# Minibinder design against the ABM domain-containing protein of Loktanella sp. IMCC34160

Target sequence: MGRLLCRGPQGPAPAESAIRTVLGACGLMAKARLLVELDVRPDAAEAFVAMFRDEFISRSRTEAGCETYELWFEADRPARMTIIEVWSSAEDLDVHLAQDWFSVWAPKMEAAQATPLVVRRMVSAEN

Starting binder sequence: QHVEYFSDDFLRKLLRRYIRRAENAESPEQRARLVRIARLIQRALEKRGVDTSDLEEALEEAEQ

Predicted complex (target, then binder):
């Protein structure tokens, strides 16, 4: 198979350049992987978790291409939460973001945050 | 500086990206799929009260 996909970081220095080459090659077939970092207001946290379970998790898991959709708490700071998402493709994620129900509930999620949420788009080292 | 991933501005940028991809589609089947996604994004923006009429002509042309 082509050295381009698996040539990776053992190639040129600096290592950052090799990583970017691997990421570029994987982008055509890559899943969409997100870590959505939440800073939930403590007084809203219980209600947010219930709403997130009922309106986000239940719906997202039924959508085409949804492989993972979970809410995790930081162990020592449970109002610091992360949504863990994996979608089979960037297009599946984009369809998810365009759902009518998502437009209704996303503003309510944003309103529960003490500071604006942060979305990190990730690439797996294994893909 | 934080990107507001679910903002109206983000969705408008996403809509423009799908229009461009549809214009450059490699097949009629790919074009139809990309336009369908673009229309979903447009509908989401309009339900939020965001005017997308400035992009309608480009969407219609991409559908051809």
């Amino acid at each position: 198979m082509g050295r381009l996909l698996c040539r990776g970081p053992q190639g040129p220095a600096p290592a950052e350049s090799a990583i970017r080459t691997v990421l570029g090659a994987c982008g055509l077939m890559a899943k969409a992987r997100l870590l959505v970092e939440l800073d939930v207001r403590p007084d809203a946290a219980e209600a947010f978790v219930a709403m997130f379970r009922d309106e986000f998790i239940s719906r997202s898991r039924t959508e085409a291409g949804c492989e993972t959709y979970e809410l995790w708490f930081e162990a020592d700071r449970p109002a610091r939460m992360t949504i863990i998402e994996v979608w089979s493709s960037a297009e599946d994620l984009d369809v998810h973001l365009a759902q009518d129900w998502f437009s209704v509930w996303a503003p309510k999620m944003e309103a529960a945050q003490a500071t604006p949420l942060v979305v990190r788009r990730m690439v797996s080292a294994e893909n | 500086q934080h990107v507001e991933y679910f903002s109206d501005d983000f969705l408008r940028k996403l809509l423009r990206r799908y229009i461009r991809r549809a214009e450059n589609a490699e097949s009629p089947e790919q074009r139809a799929r990309l336009v369908r996604i673009a229309r979903l994004i447009q509908r989401a923006l309009e339900k939020r009260g965001v005017d997308t009429s400035d992009l309608e002509e480009a969407l219609e042309e991409a559908e051809q």

All structures and outcomes here are computed predictions, not laboratory measurements.

## p.Lys47Ile

The mutation p.Lys47Ile is predicted to render the binder more potent at binding the target. In the binder's second helix, Lys47 rests against target Asp100 and forms a salt bridge with it. Isoleucine gives up the charge pair but packs against both Asp100 and target Ser103. Binder Arg43 also settles onto Asp100, while binder Leu40 leaves target Val95. The new packing seems to outweigh these losses, and the mutation is carried forward.

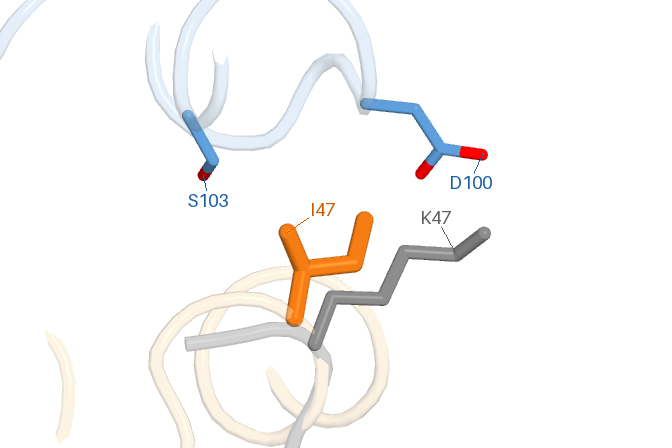
The site of p.Lys47Ile, with the old side chain gray, the new one orange, and target Asp100 and Ser103 blue. In every panel, a dashed line is a polar contact in that particular model; the discussion ignores those that don't recur across predictions.

## p.Arg43Gln

The binder is changed by p.Arg43Gln, and what follows for predicted binding is impairment. Glutamine, in the second helix, still lies against target Asp100, but a hydrogen bond replaces the salt bridge. Binder Ile47 loses target Ser103, although binder Leu40 regains target Val95. With binder Lys47 already gone, the acidic side chain probably lacks a positive partner. Arg43 stays.

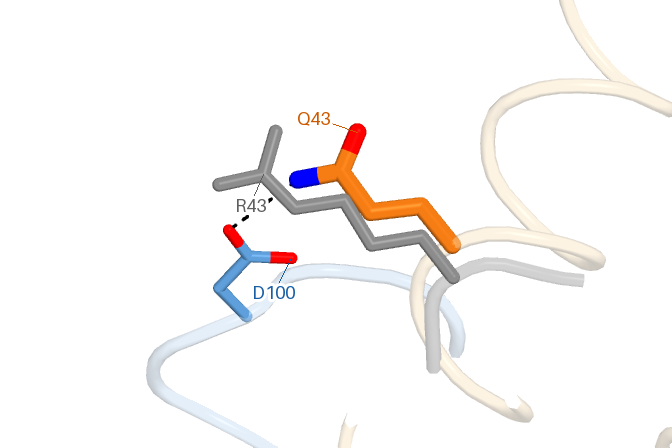
The mutation p.Arg43Gln beside target Asp100.

## p.Arg21Asn

Binding is modelled for p.Arg21Asn, which hurts it severely. In the first helix, Arg21 forms a salt bridge with target Glu91; with asparagine, the binder cannot be placed reliably on the target. A short, neutral side chain presumably supplies neither the reach nor the charge that suits this acidic patch. Arg21 is retained.

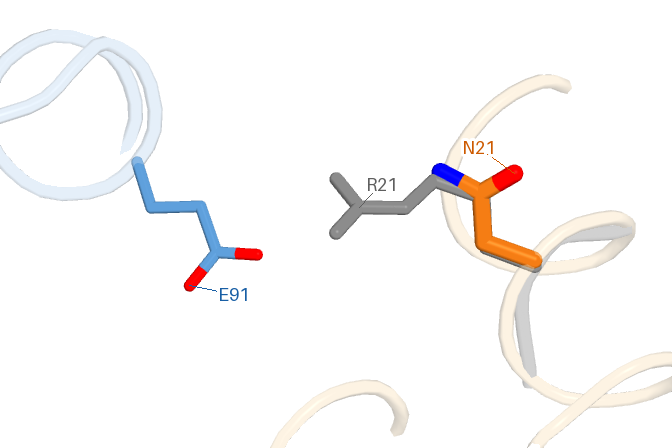
The p.Arg21Asn variant laid onto the earlier design's pose, with target Glu91.

## p.Ile41Trp

In the prediction, p.Ile41Trp appears to impair binding greatly. Ile41, in the second helix, only grazes target Ala98, and the tryptophan design has no dependable binding arrangement. So faint a contact does not explain the loss, though the bulky ring may crowd the interface or disturb the binder's own helices. The mutation is dropped.

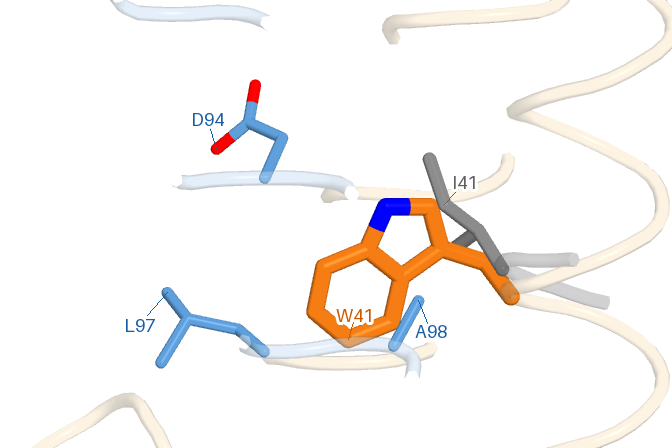
The mutation p.Ile41Trp near target Asp94, Leu97 and Ala98.

## p.Leu11Tyr

Against the target, p.Leu11Tyr makes for a better predicted binder. Leu11, in the first helix, hardly reaches target Leu97. Tyrosine packs against that residue and hydrogen-bonds to its backbone, while binder Phe6 gains contact with target Glu110. A large ring tipped with a hydroxyl plausibly suits a site that offers both a nonpolar side chain and an accessible backbone. This becomes the best design so far, carrying Tyr11 and Ile47.

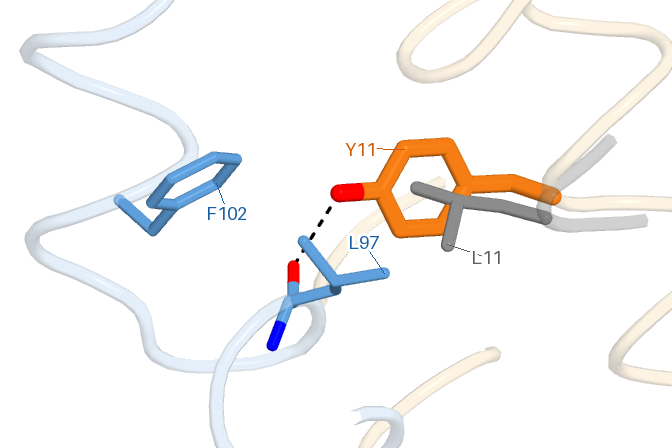
The mutation p.Leu11Tyr with target Leu97 and Phe102.

## p.Phe6Lys

The prediction for p.Phe6Lys is that it makes the design bind the target worse. From the binder's N-terminal loop, Phe6 nestles among target Leu97, Phe102, Met109, Glu110 and Leu117. Lysine keeps only Phe102. This largely hydrophobic patch is probably a poor home for a flexible, charged side chain, and Phe6 is kept.

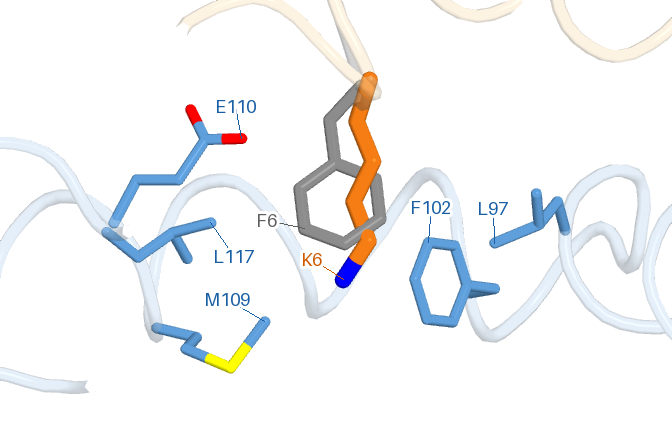
The mutation p.Phe6Lys among target Leu97, Phe102, Met109, Glu110 and Leu117.

## p.His2Asp

The mutation p.His2Asp renders the binder neither more nor less potent in predicted binding. His2, in the same loop, leans on target Val118, whereas aspartate makes no lasting contact. That interaction seems to contribute little. The best design so far is unchanged.

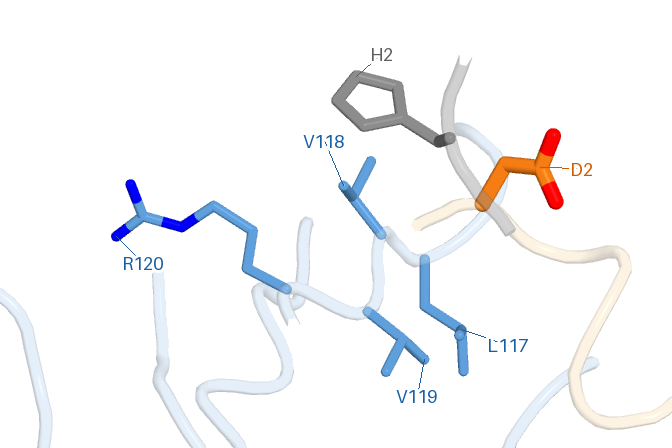
The mutation p.His2Asp alongside target Leu117, Val118, Val119 and Arg120.

## p.Ala44Arg

When the binder is changed by p.Ala44Arg, weaker binding is expected to follow. Ala44, in the second helix, sits against target Ala98. Arginine lies against target Ser103 instead; binder Arg43 and Ile47 lose their packing with target Asp100, and Ile47 also loses Ser103. The long side chain likely disrupts a close fit that alanine allows. Ala44 remains.

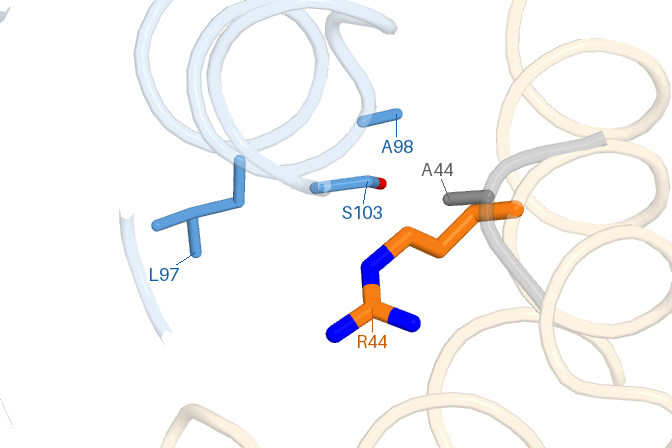
The mutation p.Ala44Arg with target Leu97, Ala98 and Ser103.

## p.Tyr18Gln

Binding is computed for p.Tyr18Gln, which hurts it badly. In the first helix, Tyr18 packs against target Glu91 and Asp94 and hydrogen-bonds to the latter. With glutamine, no convincing complex emerges. Since glutamine can also form hydrogen bonds, the ring's shape and reach may be what is missing. The mutation is set aside.

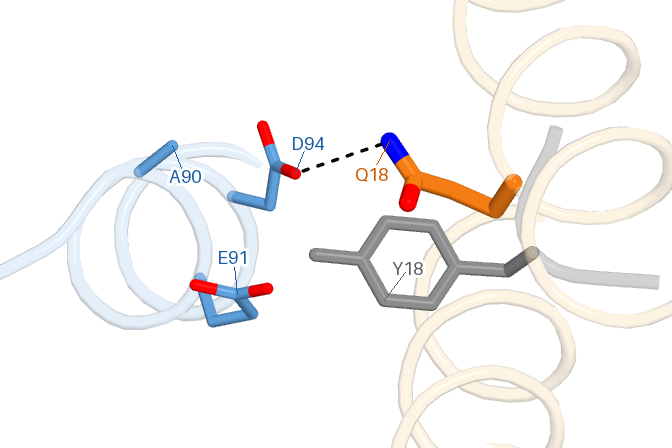
The mutation p.Tyr18Gln near target Ala90, Glu91 and Asp94.

## p.Tyr18Arg

As modelled, p.Tyr18Arg appears to impair binding sharply. Arginine forms a salt bridge with target Asp94 but does not reproduce the tyrosine's packing. Losses spread along the interface: binder Tyr5 leaves target Leu97, binder Leu14 leaves target Asp94, and binder Ile47 leaves target Ser103. Together, the two replacements suggest that neither polarity nor complementary charge substitutes for the aromatic ring. Tyr18 stays.

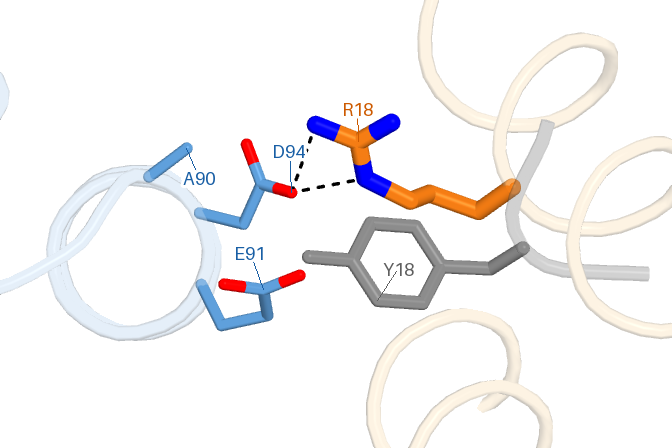
The mutation p.Tyr18Arg near target Ala90, Glu91 and Asp94.

## p.Val3Pro

Against the target, p.Val3Pro makes for an essentially unchanged binder in the prediction. Val3, in the N-terminal loop, just brushes target Val119. Proline has no stable contact, and binder Phe6 loses target Glu110. Both interactions seem dispensable, and the mutation is not adopted.

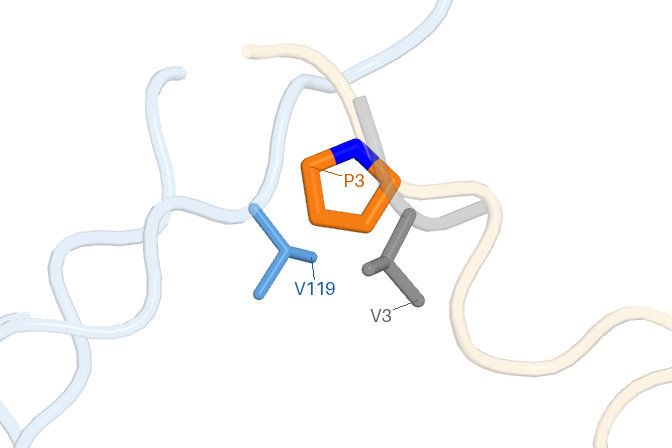
The mutation p.Val3Pro beside target Val119.

## p.Arg48Glu

The computed verdict on p.Arg48Glu is that it makes the design bind far worse. Arg48, in the second helix, lies against target Ser103 and hydrogen-bonds to it. With glutamate, the binder's placement becomes uncertain. The shorter side chain may forfeit these interactions, and its negative charge may be unwelcome near target Asp100. Arg48 is retained.

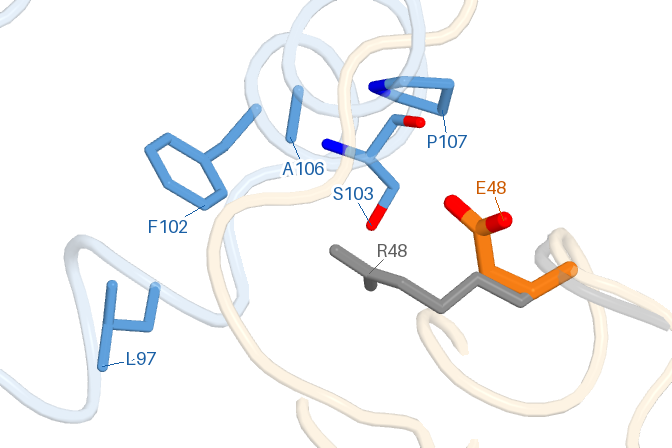
The p.Arg48Glu variant laid onto the earlier design's pose, with target Leu97, Phe102, Ser103, Ala106 and Pro107.

## p.Ser27Thr

The mutation p.Ser27Thr is expected to leave the binder about as potent at binding the target. Neither serine nor threonine engages the target steadily from this binder loop, so the added methyl group probably has little to affect. The best design so far stands.

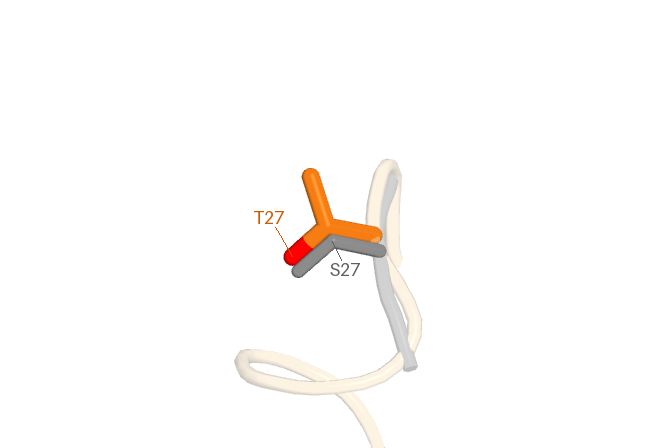
The mutation p.Ser27Thr, with no target residue close enough to be drawn.

## p.His2Asn

The binder is changed by p.His2Asn, with no net effect on predicted binding. Histidine's packing against target Val118 gives way to glancing contact with Val118 and target Val119. As with aspartate, loosening this end of the binder seems to cost little. His2 remains.

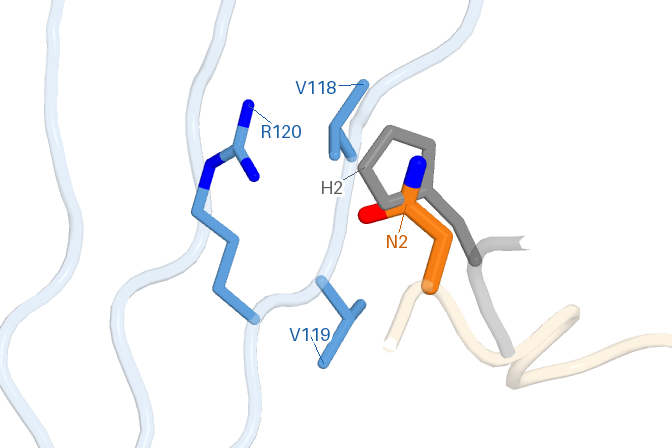
The mutation p.His2Asn alongside target Val118, Val119 and Arg120.

## p.Arg33Tyr

Binding is modelled for p.Arg33Tyr, which neither helps nor hurts it appreciably. Arg33, in the second helix, forms a salt bridge with target Glu91, and tyrosine packs against the same residue. The packing may compensate for the lost charge pair, or the pair may matter little. Arg33 is kept.

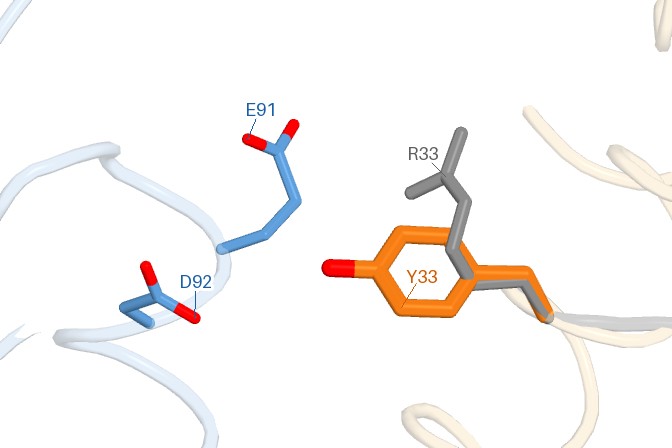
The mutation p.Arg33Tyr, with the old binder laid onto the new pose beside target Glu91 and Asp92.

## p.Tyr11His

The mutation p.Tyr11His appears to impair predicted binding severely. Histidine preserves the hydrogen bond to the backbone of target Leu97 but loses the packing against it, and binder Phe6 loses target Glu110. New contacts do not make up the difference: binder Val3 meets target Pro116 and Leu117, and binder Tyr5 hydrogen-bonds to target Arg121. Taken with the original leucine, this suggests that tyrosine's advantage depends on packing, and that the hydrogen bond alone is insufficient. Tyr11 stays.

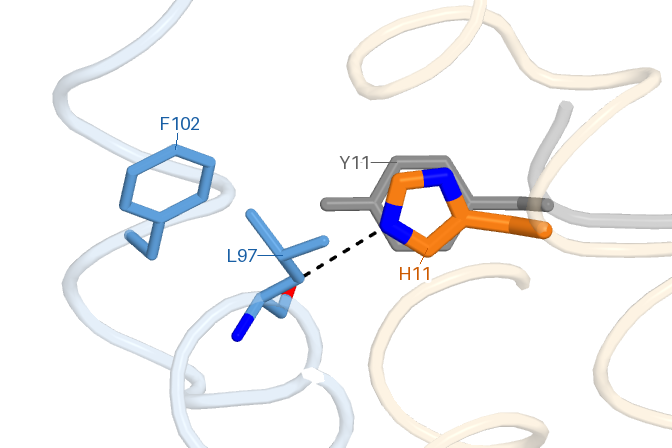
The mutation p.Tyr11His with target Leu97 and Phe102.

## p.His2Pro

Against the target, p.His2Pro makes for a binder of much the same predicted strength. Proline maintains the packing against target Val118, and binder Val3 gains a backbone-to-backbone hydrogen bond with target Val119. The extra bond brings no evident benefit, consistent with a tolerant N-terminus. The mutation is not carried forward.

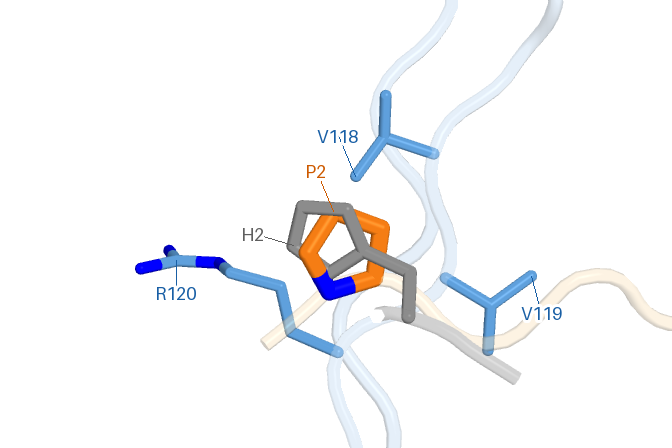
The mutation p.His2Pro alongside target Val118, Val119 and Arg120.

## The final design: p.Leu11Tyr with p.Lys47Ile

The best design overall combines p.Leu11Tyr and p.Lys47Ile. It is predicted to bind far better than the starting binder, and its interface is modelled with confidence.

Final binder sequence: QHVEYFSDDFYRKLLRRYIRRAENAESPEQRARLVRIARLIQRALEIRGVDTSDLEEALEEAEQ

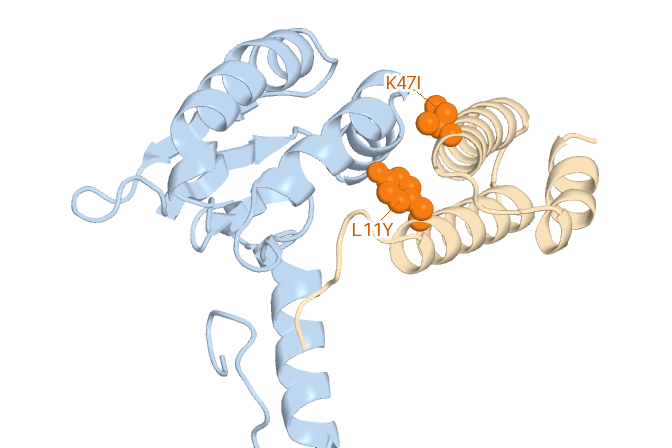
The whole final complex, with the target pale blue, the binder pale orange, and the side chains that differ from the start as orange spheres.

## What this target wants from a binder

The predictions favor aromatic side chains at binder positions 6, 11 and 18. Phe6 covers the hydrophobic patch around target Phe102, Met109 and Leu117. Tyr11 combines packing with a backbone hydrogen bond at target Leu97, which binder Tyr5 and Phe10 also contact. Tyr18 lies across target Glu91 and Asp94, where it is preferred even to a salt-bridging arginine.

Along the second helix, they favor positive Arg43 facing target Asp100, small Ala44 against target Ala98, nonpolar Ile47 against target Asp100 and Ser103, and Arg48 hydrogen-bonding to that serine. Binder Arg21 is also worth keeping, although its salt bridge with target Glu91 is not among the final design's contacts, leaving its role uncertain. Binder positions 2, 3, 27 and 33 tolerate the replacements tried, without gain.

In the binder, the predictions argue against bulky replacements at positions 41 and 44, lysine at 6, histidine at 11, loss of the ring at 18, neutral amides at 21 and 43, and a negative charge at 48.